The target is a DUF3293 domain-containing protein from a Betaproteobacteria bacterium.

Target sequence: MPLPPGLREAYEKADYVVFAYNADAPQIVFHVGEPNAALDELLDAQDVSTAAFVSPGNRHGRREGARANAESFLRMNSLLASTRYRRYAAEGRDPKGEWPAEAAVLVCGIPREEAEGLGRALEQNAIVFLERGRAPELVVLV

Starting minibinder sequence: EEEEEDEEEDEEWLEALIELFRLYMAAGDLDDIKAEFLNFLMDEDPTLESAKELIEKKKERIKEIYGDEDIEELFRELEEEEEEEEER

This is the structural model for those sequences.
Amino acid sequence: MPLPPGLREAYEKADYVVFAYNADAPQIVFHVGEPNAALDELLDAQDVSTAAFVSPGNRHGRREGARANAESFLRMNSLLASTRYRRYAAEGRDPKGEWPAEAAVLVCGIPREEAEGLGRALEQNAIVFLERGRAPELVVLV
Amino acid sequence: EEEEEDEEEDEEWLEALIELFRLYMAAGDLDDIKAEFLNFLMDEDPTLESAKELIEKKKERIKEIYGDEDIEELFRELEEEEEEEEER
Repeated sequence: MPLPPGLREAYEKADYVVFAYNADAPQIVFHVGEPNAALDELLDAQDVSTAAFVSPGNRHGRREGARANAESFLRMNSLLASTRYRRYAAEGRDPKGEWPAEAAVLVCGIPREEAEGLGRALEQNAIVFLERGRAPELVVLV
Repeated sequence: EEEEEDEEEDEEWLEALIELFRLYMAAGDLDDIKAEFLNFLMDEDPTLESAKELIEKKKERIKEIYGDEDIEELFRELEEEEEEEEER
């Protein structure tokens, strides 16, 4: 079934932030459906063509406490432990401030099917999938 | 090859991660502090000692910015929300 309309709209309007990873690389803010040159530069610097923005917490789009979110991050780390994907600290933000910011990870180099599997294993409604030169895509998993 | 029977250390690890998430949630718009917490969670070789050091250092920094009473109240509220969710 598709996402409820209000939730899909929230995901599509969110600010997706990749935190700065050194003094010369400012943070990146991207949006679903909007190509972003800074994302393309990050992918080029990592010598990859794909990435996925994944929030391991707040399963099924429900706000969860710190324990549940910590357990979800441990689960994500376990799922990725055998991989060599470069990961960047990230955050999903509501530009209107109506929902609290949500910790996330940008997983570089992950193929689409594997990213979808990761999101489903973490019980997420959606992920944002990135391809070099293309607009970020909301991928619905429910 | 870690034994599954080392549960007491694993539980202490989980408690440290829970505290880091509480600090993350309390950090508000302090993006550099939030990035530091998340980078620690993704570190390939963290130790329990380094986690505790980060927690104490950044907890004091956050309290200096927002005030002790405001932060303690926020932590209390977050713990109450967690308990209610676990009971459902």

All structures and binding effects described here come from computer predictions, not laboratory measurements.

The first trial put alanine in place of the binder's Phe21, glutamine in place of Tyr24 and methionine in place of Leu38, which appeared in the model to compromise binding severely. Phe21 had rested on the target's Ala66, Asn69, Ala70 and Phe73, Tyr24 had hydrogen-bonded to its Glu91, and Leu38 had nestled among its Phe19, Phe73, Ala89 and Ala103. The variant could not be placed reliably, so the damaging edit remained unknown.

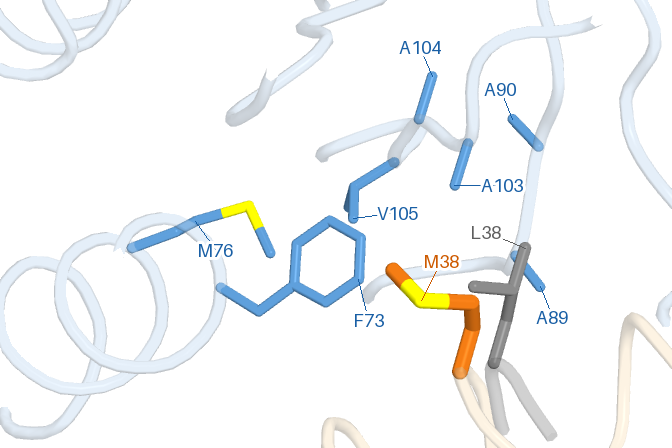
Methionine in place of Leu38 near the target's Phe73, Ala89 and Ala103, with the old side chain gray, the new one orange and target residues blue. Only one of the repeated predictions is pictured each time, with dashes for its possible hydrogen bonds; the discussion ignores those that don't recur across predictions.

With valine in place of Leu41, in the second helix, the predicted interaction was preserved. Both residues touched the target's Phe73 and made a backbone hydrogen bond to its Asn77, so a shorter hydrophobic side chain seemed sufficient. The starting design remained the incumbent.

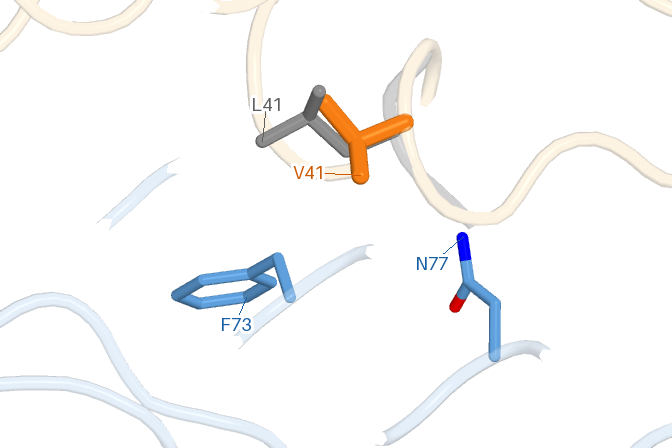
Valine in place of Leu41, with the target's Phe73 and Asn77.

Where arginine stood in place of Glu15, leucine in place of Lys34 and glutamine in place of Leu78, predicted affinity fell sharply. Glu15 had formed a salt bridge with the target's Arg67, and Lys34 with its Glu91, while Leu78 had only grazed its Arg63. No trustworthy complex emerged. Reversing one paired charge and erasing another was a plausible cause, though neither was tested alone.

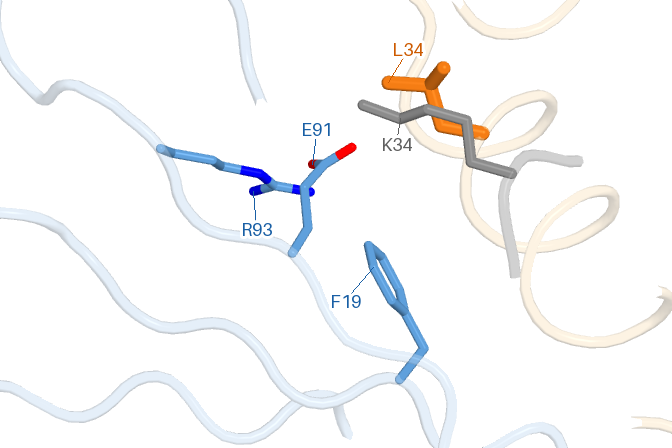
Leucine in place of Lys34, with the target's Phe19, Glu91 and Arg93.

Next, histidine in place of Glu11, valine in place of Ile18 and arginine in place of Ala35 kept modelled binding steady. Position 11 had no lasting contact either way, and valine covered the target's Ala66 and Arg67 as isoleucine had. Arginine extended beyond the target's Phe19 to Asn22 and hydrogen-bonded to the backbone of Ala20, but the set brought no net gain and was dropped.

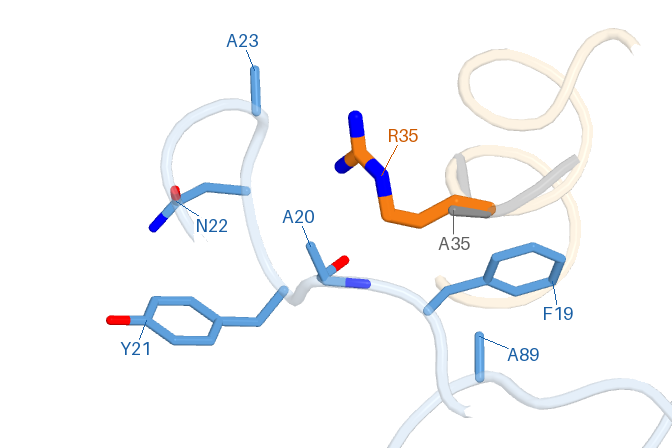
Arginine in place of Ala35, with the target's Phe19, Ala20 and Asn22.

With asparagine in place of Lys34, tyrosine in place of Met42 and aspartate in place of Glu85, predicted binding went down steeply, leaving no dependable pose. Flexible Met42 had lain against the target's strand residues Arg87, Tyr88, Ala89 and Val105, where a rigid ring might fit poorly. Asparagine also removed the charge that paired with the target's Glu91, and aspartate shortened a side chain that had reached its Gly65 backbone. The effects could not be separated.

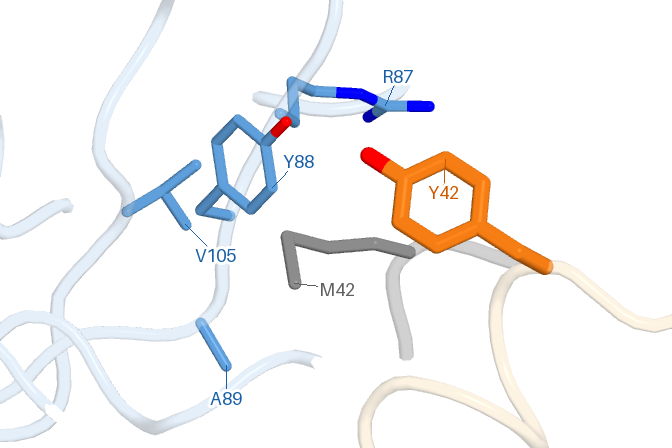
Tyrosine in place of Met42, laid onto the earlier pose, with the target's Arg87, Tyr88, Ala89 and Val105.

Arginine in place of Glu11 appeared neutral in the prediction. Neither side chain held on to the target, which probably explained why a charge reversal mattered so little.

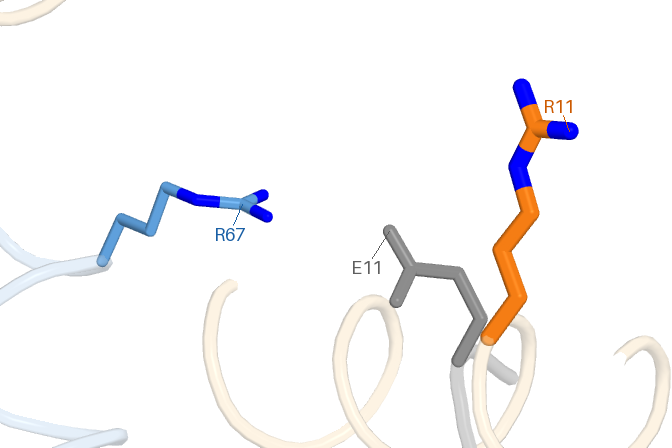
Arginine in place of Glu11, with the target's Arg67.

In the variant with threonine in place of Phe21, isoleucine in place of Leu41 and alanine in place of Glu86, the computed interaction was about the same. Threonine kept only the contact with the target's Ala66, isoleucine behaved like leucine, and alanine gave up a salt bridge to its Arg67. Meanwhile the binder's Tyr24 gained a hydrogen bond to the target's Ala103 backbone. The ring at 21 looked dispensable, and the incumbent stayed.

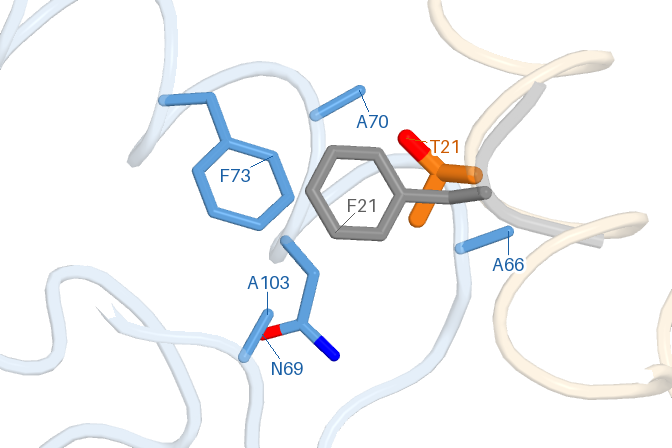
Threonine in place of Phe21, with the target's Ala66, Asn69, Ala70 and Phe73.

Where alanine stood in place of Glu85, in the fourth helix, predicted affinity held. Glutamate had leaned on the target's Glu64 and hydrogen-bonded to its Gly65 backbone, whereas alanine reached neither. These loop contacts seemed to be worth little.

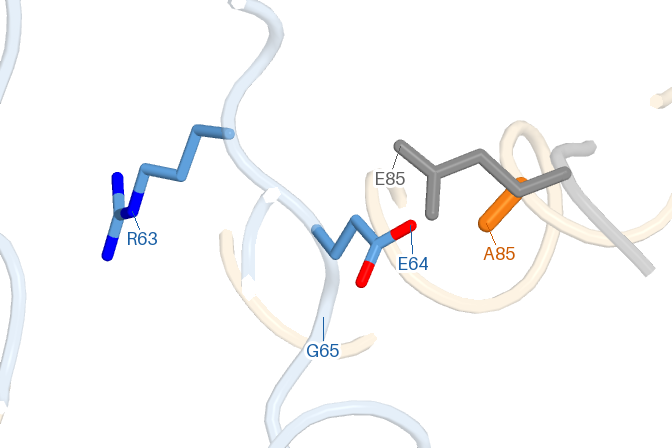
Alanine in place of Glu85, with the target's Arg63, Glu64 and Gly65.

Asparagine in place of Glu85 also left modelled binding level. Although able to hydrogen-bond, it found no stable partner on the target, further suggesting that this position was optional.

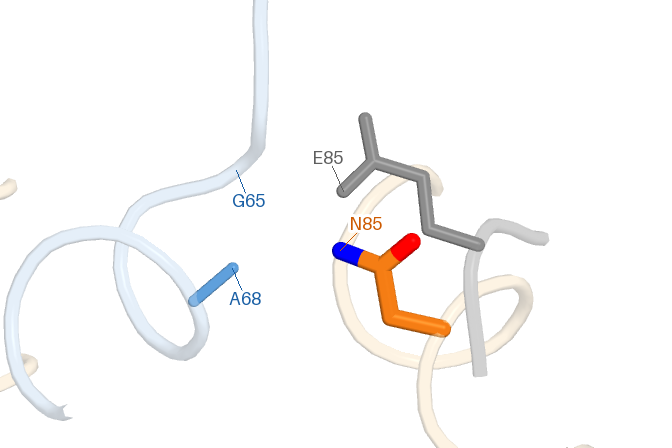
Asparagine in place of Glu85, with the old binder laid onto the new pose, near the target's Gly65 and Ala68.

With glycine in place of Phe21, in the first helix, predicted binding went up. Glycine itself had no persistent contact, but the binder's Glu11 gained a salt bridge to the target's Arg67, Leu14 settled against that same arginine, and Tyr24 packed against the target's Glu91. Removing the ring may have let the helix sit differently, although glycine usually destabilizes helices. This variant became the incumbent.

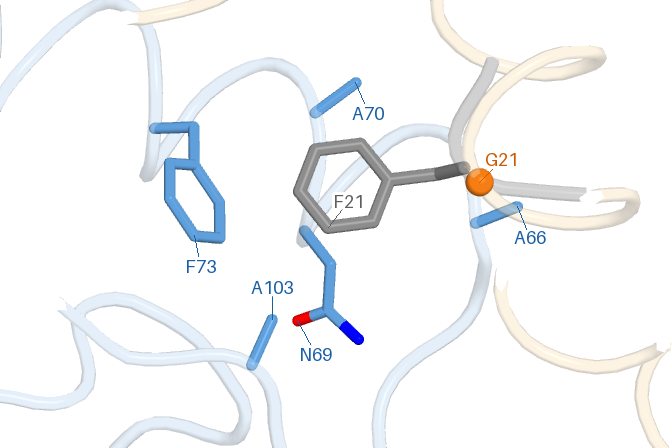
Glycine in place of Phe21, with the target's Ala66, Asn69, Ala70 and Phe73.

Tyrosine in place of Leu38, threonine in place of Leu41 and tyrosine in place of Glu81 appeared to cut modelled binding drastically, and no credible pose was found. A larger ring could have crowded Leu38's hydrophobic niche, threonine brought a polar group to the target's Phe73, and Glu81's salt bridge to its Arg63 was no longer possible. Any of these might have contributed.

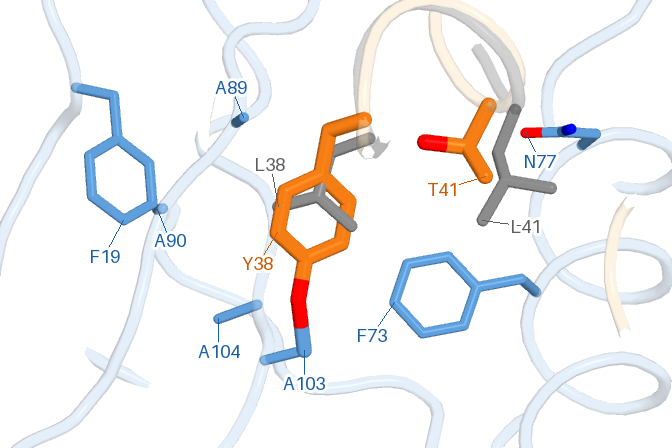
Tyrosine in place of Leu38 and threonine in place of Leu41, with the target's Phe19, Phe73, Asn77 and Ala89.

In the variant with tyrosine in place of Gly21, alanine in place of Pro46 and aspartate in place of Glu82, the predicted interaction was strengthened. Tyrosine covered the patch phenylalanine once had and also reached the target's Ala103. Glu82 had merely brushed the target's Ala66, whereas aspartate packed against Ala66 and Arg67 and hydrogen-bonded to their backbone, a job that suits a short carboxylate near the start of a helix. Position 46, in a loop, stayed clear of the target.

Elsewhere, the binder's Glu15 regained its salt bridge to the target's Arg67, while Met42 lost its hold on the target's Arg87. No single edit could take the credit, and all three passed into the new incumbent.

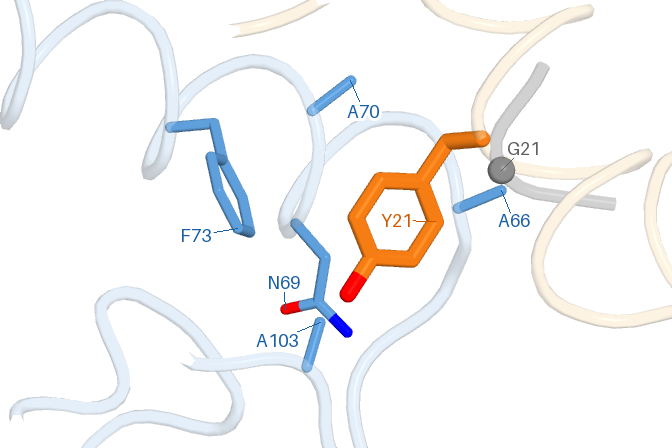
Tyrosine in place of Gly21, with the target's Ala66, Asn69, Ala70, Phe73 and Ala103.

Where lysine stood in place of Leu17 and aspartate in place of Glu44, predicted affinity climbed. Lysine still packed on the target's Leu74, presumably through its hydrocarbon stem, while aspartate traded a salt bridge with its Arg87 for glancing contact with Ala81 and Arg87. Those changes did not explain the gain. A shift nearby might have, as the binder's Leu41 picked up the target's Leu74 and Met42 its Phe73, although Leu41 lost its hydrogen bond to Asn77. Both edits joined the incumbent.

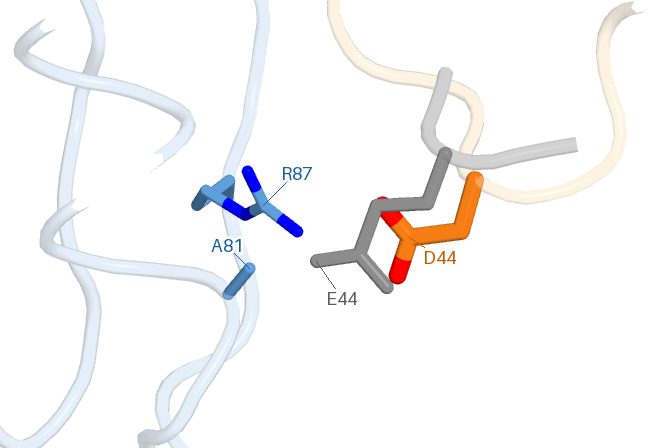
Aspartate in place of Glu44, with the target's Ala81 and Arg87.

Tyrosine in place of Arg22, with methionine in place of Lys58, lowered modelled binding. Arg22 had sat near the target's like-charged Arg67, and tyrosine removed that apparent repulsion while packing on its Ala66. Position 58 never engaged the target. However, the binder's Leu41 let go of the target's Leu74, and Glu81 of its Gly65.

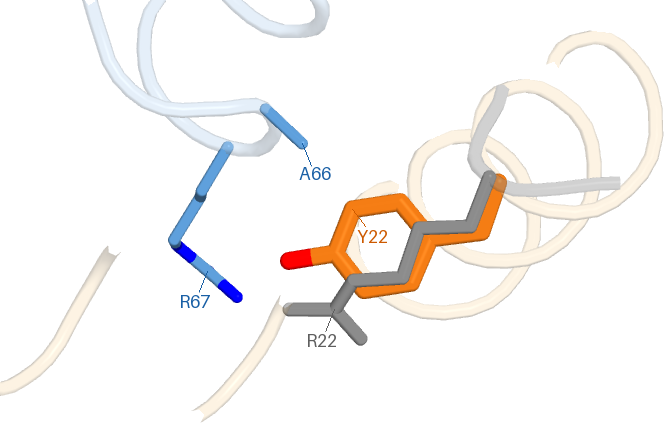
Tyrosine in place of Arg22, with the target's Ala66 and Arg67.

With tyrosine in place of Arg22, leucine in place of Ile33 and methionine in place of Lys58, predicted binding again went down against the incumbent. Tyrosine met the target's Ala66, and positions 33 and 58 stayed off the interface. The binder's Glu81 lost both its contact with the target's Gly65 and its salt bridge to Arg63.

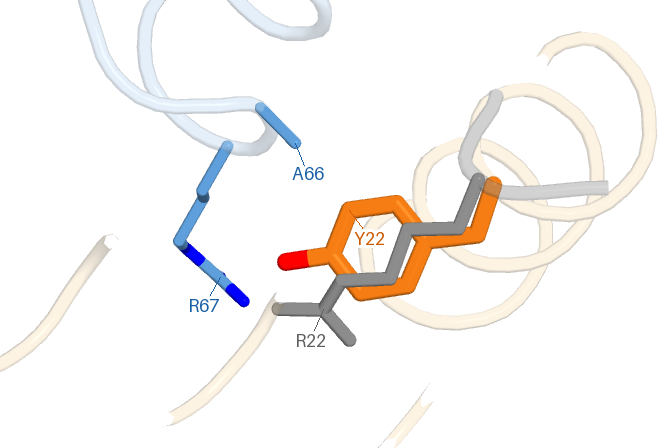
Tyrosine in place of Arg22, beside the target's Ala66 and Arg67.

Leucine in place of Glu12, with tyrosine in place of Arg22, also appeared to weaken binding in the model. Position 12 made no regular contact before or after, while tyrosine lay against the target's Ala66 and Arg67. As the edit shared by three weaker variants, Tyr22 was the likely culprit, though it was never tried alone and its own contacts did not show why.

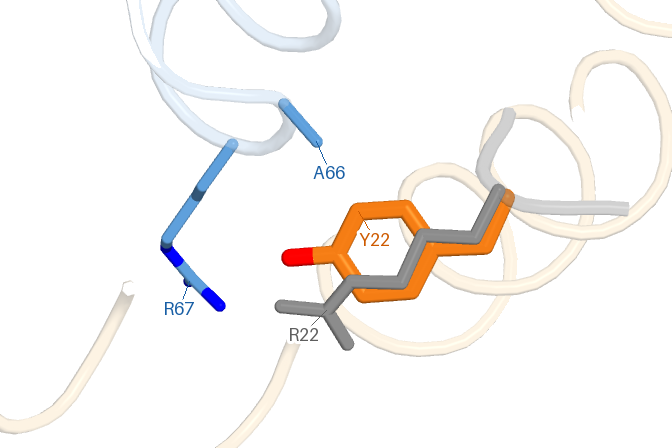
Tyrosine in place of Arg22, shown with the target's Ala66 and Arg67.

The best design was therefore the incumbent carrying Lys17, Tyr21, Asp44, Ala46 and Asp82. It had a confidently modelled interface and was predicted to bind far better than the start.

Final sequence: EEEEEDEEEDEEWLEAKIELYRLYMAAGDLDDIKAEFLNFLMDDDATLESAKELIEKKKERIKEIYGDEDIEELFRELEEEDEEEEER

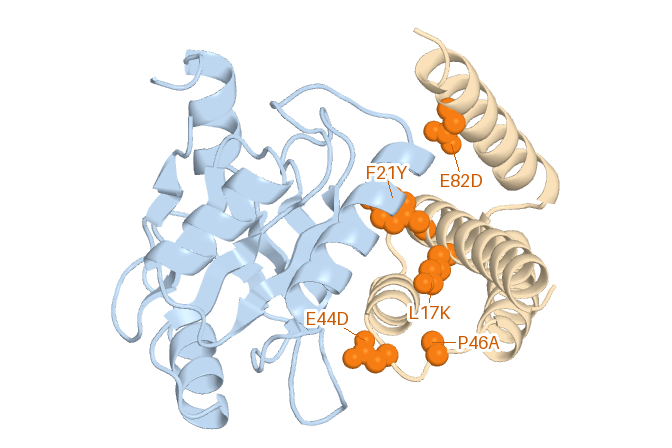
The whole final complex, with the target pale blue, the binder pale orange and side chains that differ from the start as orange spheres.

Overall, the predictions favored a hydrophobic center, with the binder's Leu38 and Met42 against the target's Phe73 and neighboring strands, and an aliphatic residue at 41, where leucine, valine and isoleucine all served. Tyrosine at 21 fitted the best design, though glycine's gain over phenylalanine showed that a ring was not essential. Around this center, the best design paired Tyr24 and Lys34 with the target's Glu91, Asp31 with its Arg93, Glu15 with its Arg67 and Glu81 with its Arg63, while Asp82 held the backbone of its Ala66 and Arg67.

Positions 11 and 85 were forgiving in the designs where they were varied. The predictions argued against tyrosine at 22, replacing Leu38 or Lys34, a ring at 42, and disturbing the charge pairs at 15 and 81, although each of these warnings came from edits made in combination.